Scientist: The target is uracil-DNA glycosylase, possibly just one domain of it.
Target sequence: MLIGQAPGPNTDPREPLPPLPRSGAGGRLAELAGLSAQDYLRLFDRTNLLHSFPGRWKRDDKWPRRDAEIAAAAMKPLLGGRSVILVGRNVADAFGYPAQHLDFHQWFSDGSWGFEVAVVPHTSGRNHWYRKPGHEEKARAFWAQVLADLAERSGL
Starting binder, our first reference: FALFVKEQEIKIVRNGDEKEVVKLADALYKQLKQAEKGIKAVKARAKREGASPEVQATVQGYLDYTLEAMDILLLVMKDNKAGKKALLAFLAQ

The predicted pose of the binder on its target:
């Protein structure tokens, strides 16, 4: 299950992490996984932490941290038994996972609600993490493993 | 959002053994009952801390989902056929 931050300013709020346009966050996730838009939509359950565009972080031009923390706290009790992928540090911070102690693309267990969780760097076109040497290859390897796990779960 | 417990609900729908269906539904019901308590506490926190109306509605939406799923699972345990039909409709949302 993929958990994004919020819809973009021109994105349908009912379409979390859409695979189109390919330049969007969801489109880049699908590209890293080597998936068509159709296969991405079929394979991944998706939701956003916040369900409306927060403006330019409302009046402060900042991510609405308190609202995000409350939304994450309300979502966690429903995630039991799932493998959950948090898209970006803002989502991980809202879930209460300390960003400075968190390795991207590493699975761990939530101690309170019994779900497996990994954090991936946000797939914004402006995220320099993907530009660093070896980092794109690490991301592609993680998504290849995610797809292999999904195939095994379906019994093939 | 009918996605959260989707895999457990699909297992219930696909199982042909009534005793096993009741056992799986009871386990998921108990899981969601704990979730209900947790979400209610967050609803109170959201009001106390002045969360936006949008986030308060989101929290209520998670609670409403949990309660609806619990009611359907009680039906599954009482009447497997009627409960599975309701569960399939719930999954289709």
């Amino acid at each position: 299950m993929l958990i994004g931050q919020a819809p973009g300013p021109n994105t349908d709020p009912r379409e979390p992490l859409p695979p189109l346009p390919r330049s969007g966050a969801g489109g880049r996730l699908a590209e890293l996984a080597g998936l068509s838009a159709q296969d991405y939509l079929r394979l991944f359950d998706r939701t956003n932490l916040l369900h409306s565009f927060p403006g330019r972080w409302k009046r402060d031009d900042k991510w609405p941290r308190r609202d995000a923390e409350i939304a994450a706290a309300a979502m966690k009790p429903l995630l039991g038994g799932r493998s959950v992928i948090l898209v970006g540090r803002n989502v991980a911070d809202a879930f209460g996972y300390p960003a400075q102690h968190l390795d991207f693309h590493q699975w761990f267990s939530d101690g309170s609600w019994g779900f497996e969780v990994a954090v991936v760097p946000h797939t914004s076109g402006r995220n320099h993490w993907y530009r660093k040497p070896g980092h794109e290859e690490k991301a592609r390897a993680f998504w290849a493993q995610v797809l292999a796990d999904l195939a095994e779960r379906s019994g093939l | 959002f009918a996605l959260f417990v989707k895999e457990q609900e699909i297992k219930i729908v696909r199982n042909g053994d009534e005793k096993e269906v009741v056992k799986l539904a009871d386990a998921l019901y108990k899981q969601l009952k704990q979730a209900e308590k947790g979400i209610k506490a967050v609803k109170a926190r959201a009001k106390r801390e002045g969360a936006s109306p949008e986030v308060q509605a989101t929290v209520q939406g998670y609670l409403d989902y949990t309660l609806e799923a619990m009611d359907i699972l009680l039906l599954v345990m009482k009447d497997n056929k009627a409960g599975k039909k309701a569960l399939l409709a719930f999954l289709a949302q």
Every structure and outcome we discuss is a computer prediction, not a laboratory measurement. The first step is a single mutation, Glu7 to Arg, at the start of the binder's helix 1. What happens?

Colleague: It ranks about the same, so the reference stays as it is. Glu7 has only a marginal contact with the target's Arg82, and Arg7 has no more than that. The mutation reverses the charge, but a side chain with so little contact probably has little influence here.

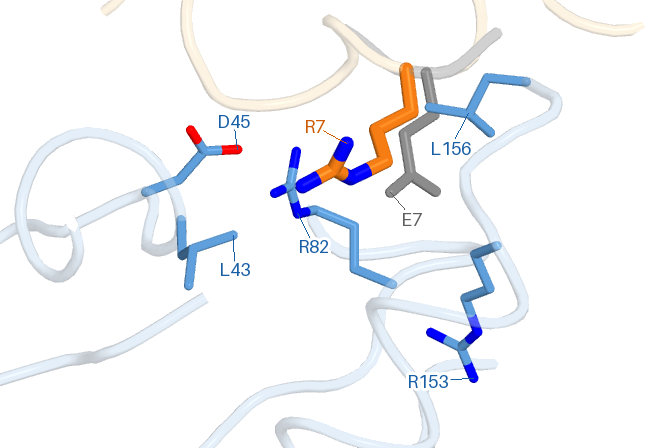
Binder mutation Glu7 to Arg, with the old side chain in gray, the new one in orange and target residues including Asp45 and Arg82 in blue. In every panel, a dashed line is a polar contact in that particular model; the text follows the consensus of the predictions, so the two can differ.

Scientist: The next step is Gln34 to Glu, on helix 2. Does the added negative charge matter?

Colleague: Predicted affinity is essentially unchanged, and the reference is kept. Gln34 only grazes the target's Trp113, and Glu34 does the same. The two side chains are nearly the same size, and the new charge finds no partner among the listed contacts, which may be why nothing shifts.

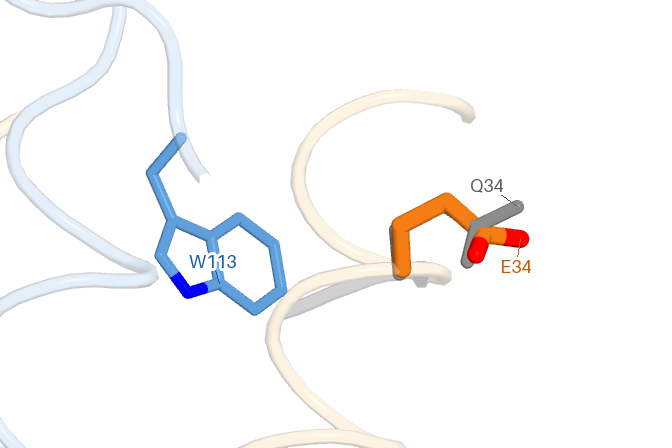
Binder mutation Gln34 to Glu, beside the target's Trp113.

Scientist: Now the first residue of the chain, in the loop before helix 1: Phe1 to Met.

Colleague: This one ranks better, and it becomes the reference. Phe1 makes only slight contact with the target's His51, whereas Met1 packs against the target's own Met1 and Thr47. The neighbors rearrange too. Ala2 gains a backbone hydrogen bond to Arg82, and Leu3 leaves Asp45 to pack on the target's Met1 and Leu78. Phe4 pays for this, losing its packing on the target's Met1 and Met75. A likely reason for the gain is that Met1 and Leu3, both nonpolar, now rest on nonpolar target side chains.

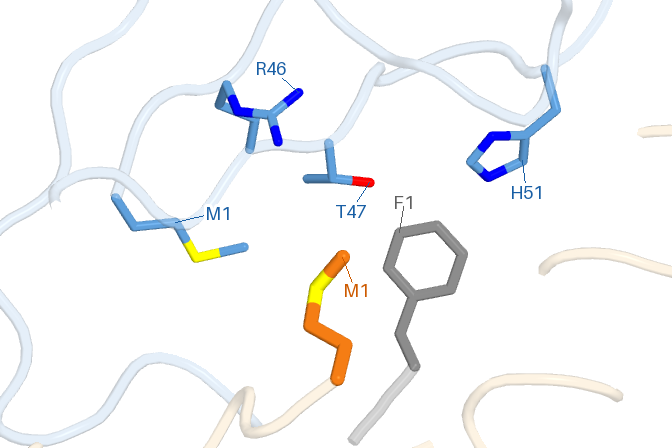
Binder mutation Phe1 to Met, with the target's Met1, Arg46, Thr47 and His51.

Scientist: With that loop rearranged, Glu7 to Arg is tried again. Does the new setting change the answer?

Colleague: The contacts change, but the ranking stays about the same, so the mutation is not carried forward. In this reference Glu7 has no steady contact with the target. Arg7 forms a salt bridge with Asp45, and its side chain hydrogen-bonds to the backbone of Arg42 and Leu43. Opposite charges make that pairing sensible, yet it brings no predicted gain by itself. One possibility is that a salt bridge at the surface earns little because both partners must give up water.

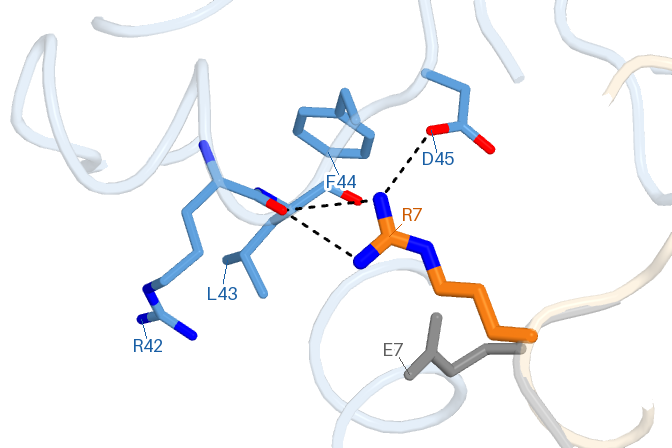
Binder mutation Glu7 to Arg in the newer reference, with the target's Arg42, Leu43, Phe44 and Asp45.

Scientist: Next is Val55 to Ile, on helix 3, which adds one carbon to a nonpolar side chain.

Colleague: It ranks level with the reference, which does not change. Val55 packs on the target's Asp67 and Ile70, and Ile55 packs on the same pair. Elsewhere, the binder's Thr58 loses its packing on His51. The two side chains are so alike in character that the site probably accepts either.

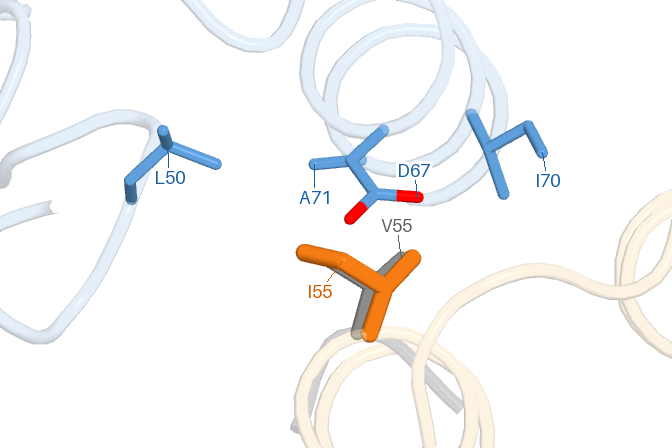
Binder mutation Val55 to Ile, with the target's Leu50, Asp67, Ile70 and Ala71.

Scientist: Then four mutations arrive together: Lys11 to Met on helix 1, Ala35 to Arg on helix 2, Ser52 to Pro in the loop between helices 2 and 3, and Glu54 to Asp on helix 3.

Colleague: Predicted affinity is far lower, and the reference stands. Lys11 had a side-chain hydrogen bond to the backbone of Ser154, and Met11 has no steady contact. Ser52 bonded to Asp67 through both its backbone and its side chain, while Pro52 only packs there. Arg35 keeps the packing on Pro77 and adds Trp113 and a hydrogen bond to the backbone of Pro77. Asp54 keeps Glu54's hydrogen bond to the target's Ser52. Packing by Lys6, Ala46 and Tyr65 is also lost. Part of the drop may come from proline lacking the hydroxyl group that serine offers Asp67, but the four mutations can't be separated.

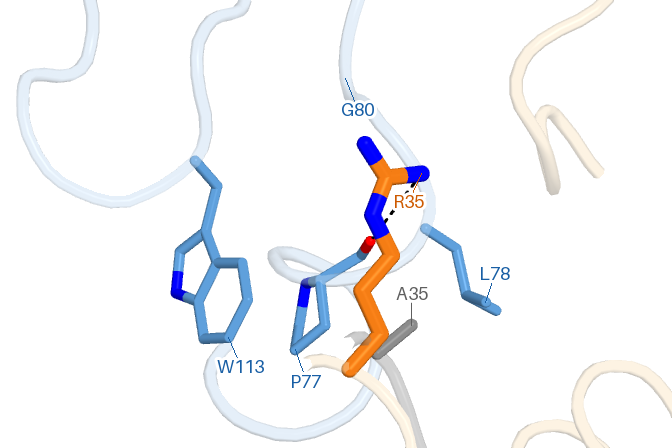
Binder mutation Ala35 to Arg, with the target's Pro77, Leu78, Gly80 and Trp113.

Scientist: Back to a single mutation: Val5 to Ala, in the first loop.

Colleague: No real change in predicted binding, and the reference remains. Val5 has only a faint contact with Arg82, while Ala5 makes a backbone hydrogen bond to it. Against that, the binder's Thr66 loses its packing on Leu78. The gain and the loss may roughly cancel. Since the new bond comes from the backbone, it says little in favor of alanine's side chain.

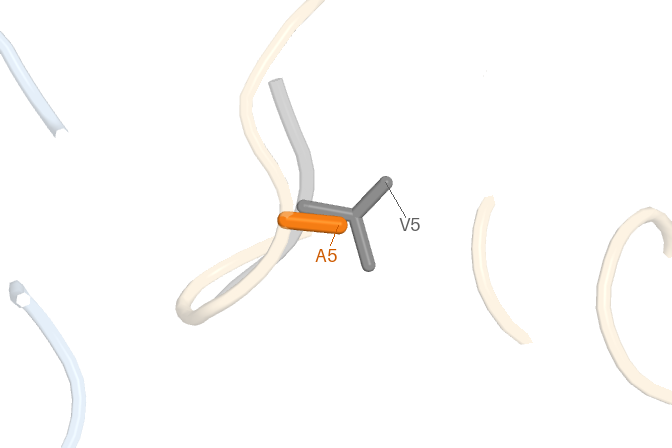
Binder mutation Val5 to Ala, with no target residue close enough to be drawn.

Scientist: Gly38 to Tyr is next, on helix 2, swapping the smallest residue for a large aromatic one.

Colleague: It ranks about the same, and the reference is retained. Gly38 barely reaches Trp113, whereas Tyr38 packs on it, and neighboring Ile39 adds packing on Ala74. An aromatic ring against tryptophan is reasonable chemistry, so the contacts alone don't explain why there is no gain.

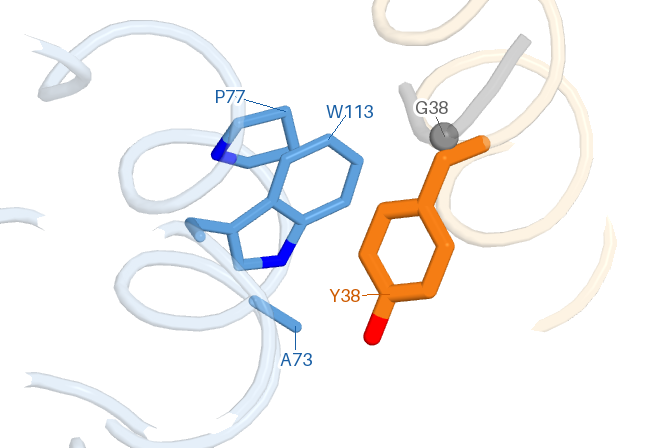
Binder mutation Gly38 to Tyr, with the target's Ala73, Pro77 and Trp113.

Scientist: And Glu49 to Lys, near the end of helix 2? That reverses a charge close to the target's Arg66.

Colleague: Predicted affinity holds steady, so the reference does too. Residue 49 touches Arg66 through a backbone hydrogen bond, and that bond is present with either side chain. This probably explains the tolerance: the mutation alters the side chain, not the group making the contact.

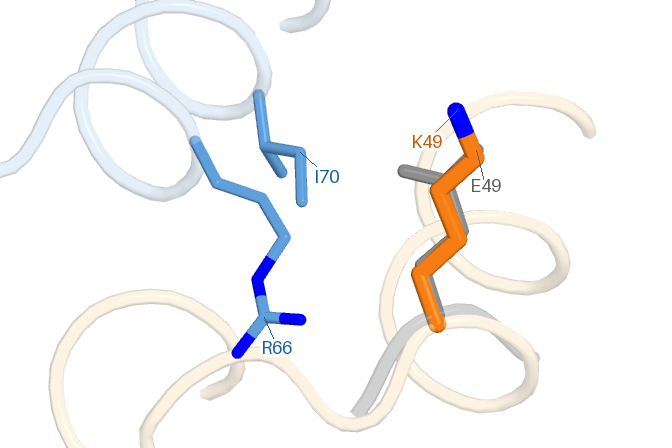
Binder mutation Glu49 to Lys, with the target's Arg66 and Ile70.

Scientist: That mutation returns in a set of four: Phe4 to Ser in the first loop, Gln34 to Ser and Glu49 to Lys on helix 2, and Val55 to Ala on helix 3.

Colleague: The set ranks worse, and the reference is unchanged. Phe4 had only slight contact with Leu78 and Gly80. Ser4 hydrogen-bonds to Asp45 and Arg82, with a backbone bond to Arg82 as well, and Lys6 gains a bond to the backbone of Gly81. On the other side, Ala55 keeps Asp67 but loses Ile70, Tyr65 loses Leu78, and Ala2 loses its backbone bond to Arg82. Residue 34 still only grazes Trp113, and Lys49 keeps its backbone bond. Perhaps the new polar contacts don't repay the lost nonpolar packing. Lys49 was neutral alone; the other three are not isolated.

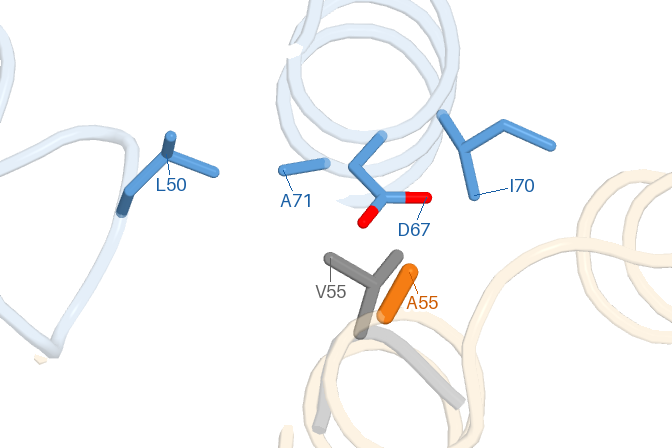
Binder mutation Val55 to Ala, with the target's Leu50, Asp67, Ile70 and Ala71.

Scientist: Another set of four: Val42 to Tyr and Glu49 to Trp on helix 2, with Val55 to His and Thr58 to Leu on helix 3.

Colleague: This is predicted to weaken binding by a large margin, so the reference stays. In the reference, Val42 packs on Ile70, Ala73 and Ala74, Val55 on Asp67 and Ile70, and Thr58 on His51, while Glu49 has its backbone bond to Arg66. For the variant, the model can't place the binder reliably, so no new contacts can be read. Size is a possible cause, since Tyr42 and Trp49 are much bulkier than the residues they replace, but the blame can't be divided.

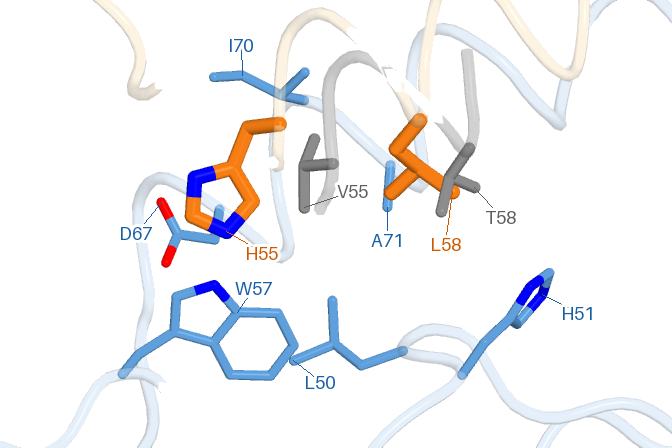
Binder mutations Val55 to His and Thr58 to Leu, with target residues including His51, Asp67 and Ile70.

Scientist: The next four are Lys6 to Arg in the first loop, Val42 to Leu on helix 2, and Glu54 to Asp and Val59 to Glu on helix 3.

Colleague: It ranks far worse, and the reference carries on. Before the change, Lys6 packs on Gly81, Val42 on Ile70, Ala73 and Ala74, and Val59 on Ala74, while Glu54 hydrogen-bonds to the target's Ser52. Again the predicted placement is too uncertain to read contacts from. Glu59 is a plausible contributor, because it would bring a charge to a nonpolar patch, but no variant tests it alone.

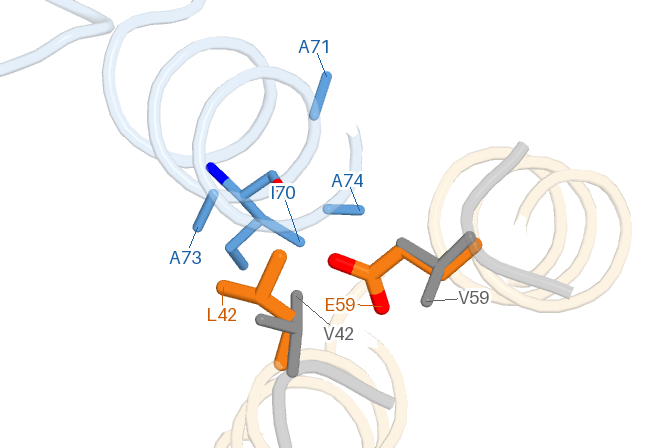
Binder mutations Val42 to Leu and Val59 to Glu, laid onto the earlier design's pose, with the target's Ile70, Ala71, Ala73 and Ala74.

Scientist: Ala35 to Gly, on helix 2, removes just a methyl group. How does it do?

Colleague: Its rank is about equal, and the reference is kept. Ala35 packs on Pro77, while Gly35 only brushes Pro77 and Trp113. Alanine's methyl group is small, so losing its contact may cost little.

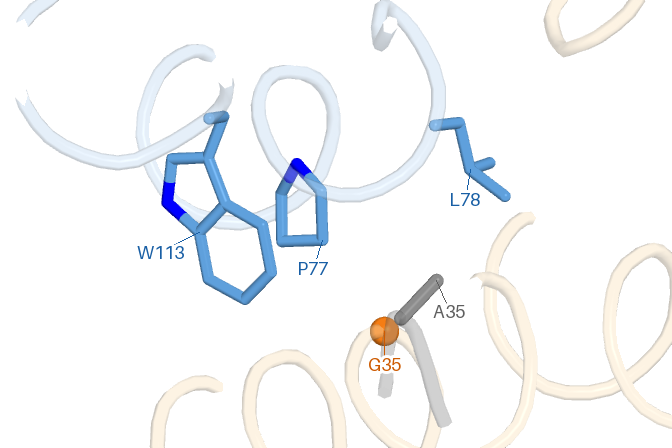
Binder mutation Ala35 to Gly, with the target's Pro77, Leu78 and Trp113.

Scientist: Now Glu7 to Arg and Val55 to Ile come back, joined by Gly38 to Ala on helix 2 and Tyr65 to Glu on helix 3.

Colleague: Together they rank better, and this design becomes the reference. Arg7 again pairs with Asp45 and hydrogen-bonds to the backbone of Arg42. Ala38 packs on Pro77 and Trp113, where Gly38 barely touched Trp113. Ile55 keeps the packing on Asp67 and Ile70. Glu65 gives up Tyr65's packing on Leu78, and Thr66 loses Leu78 as well. In the first loop, Val5 gains a backbone bond to Arg82, and Lys6 gains packing on Arg82 and a bond to the backbone of Gly80. Several small gains may be adding up. Arg7 and Ile55 were each neutral alone, and Ala38 and Glu65 were never tested separately, so the credit belongs to the set.

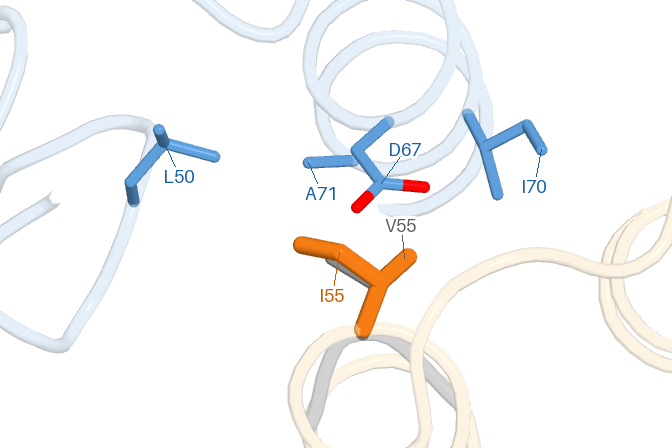
Binder mutation Val55 to Ile in the four-mutation design, with the target's Leu50, Asp67, Ile70 and Ala71.

Scientist: From there, the step is Met1 to Lys and Phe4 to Ser in the first loop, Glu18 to Lys on helix 2, and Ile55 to Ala on helix 3.

Colleague: Predicted affinity is far lower, and the reference is not replaced. Met1 packs on the target's Met1 and Asp45, but Lys1 only skims Arg82. Ser4 gains a hydrogen bond to the backbone of Gly80 and packing on Arg82. Around them, Leu3 loses the target's Met1, Val5 its bond to Arg82, and Lys6 its bond to Gly80. Ala55 loses Ile70, and residue 18 has no steady contact either way. Lys1 may hurt by putting a positive charge near Arg82 in place of a nonpolar side chain, though the four changes remain entangled.

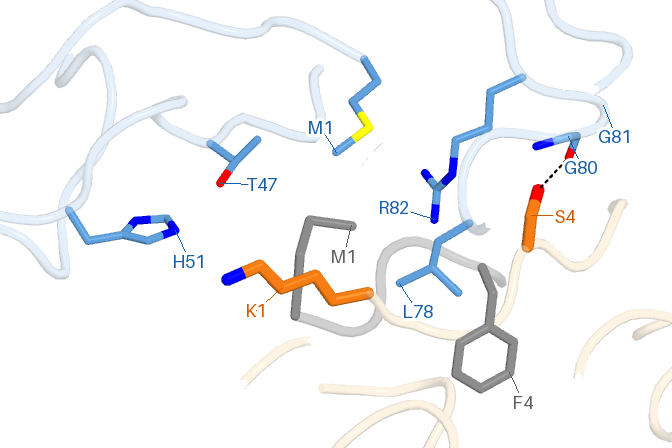
Binder mutations Met1 to Lys and Phe4 to Ser, with target residues including Met1, Leu78, Gly80 and Arg82.

Scientist: So which design is best overall?

Colleague: The one carrying Phe1 to Met, Glu7 to Arg, Gly38 to Ala, Val55 to Ile and Tyr65 to Glu. It ranks far better than the starting binder, and its interface is predicted with confidence. Whether it really binds is unknown.
Final binder: MALFVKRQEIKIVRNGDEKEVVKLADALYKQLKQAEKAIKAVKARAKREGASPEIQATVQGYLDETLEAMDILLLVMKDNKAGKKALLAFLAQ

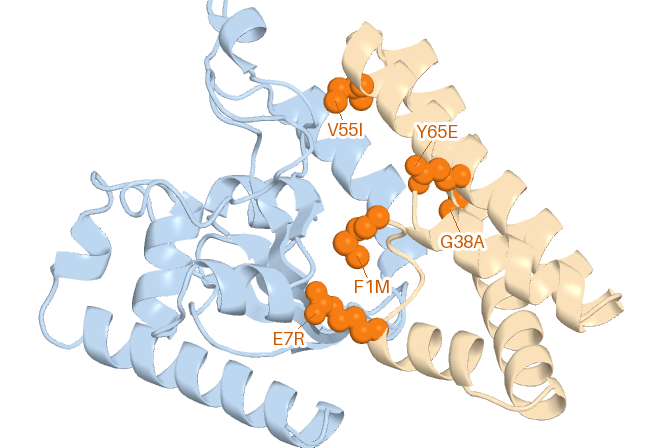
The whole final complex, with the target in pale blue, the binder in pale orange and the side chains that differ from the start as orange spheres.

Scientist: What does this target want from a binder, then?

Colleague: The predictions favor a nonpolar core on helices 2 and 3. Val42, Ala46, Ile55, Val59 and Tyr62 cover the target's Ile70, Ala73, Ala74, Met75 and Leu78. Position 55 accepts valine or isoleucine, while alanine and histidine appear only in sets that rank lower. Both replacements of Val42, and the charge at 59, also sit in losing sets, so keeping those valines is the cautious choice.

Beside Pro77 and Trp113, small residues suffice: alanine or glycine at 35, and alanine at 38, where tyrosine is no better than glycine. In the first loop, Met1 and Leu3 suit the target's Met1 and Leu78, and backbone bonds reach Arg82. Avoiding lysine at 1 and serine at 4 is sensible, though neither was tested alone.

For polar contacts, Ser52 matches Asp67, and Arg7 matches Asp45, although that salt bridge gives no predicted gain by itself. Position 34 tolerates glutamate and 49 tolerates lysine, so the edges leave some freedom. What the predictions disfavor most is changing several contact positions at once, especially where that puts bulk or charge against the nonpolar patch.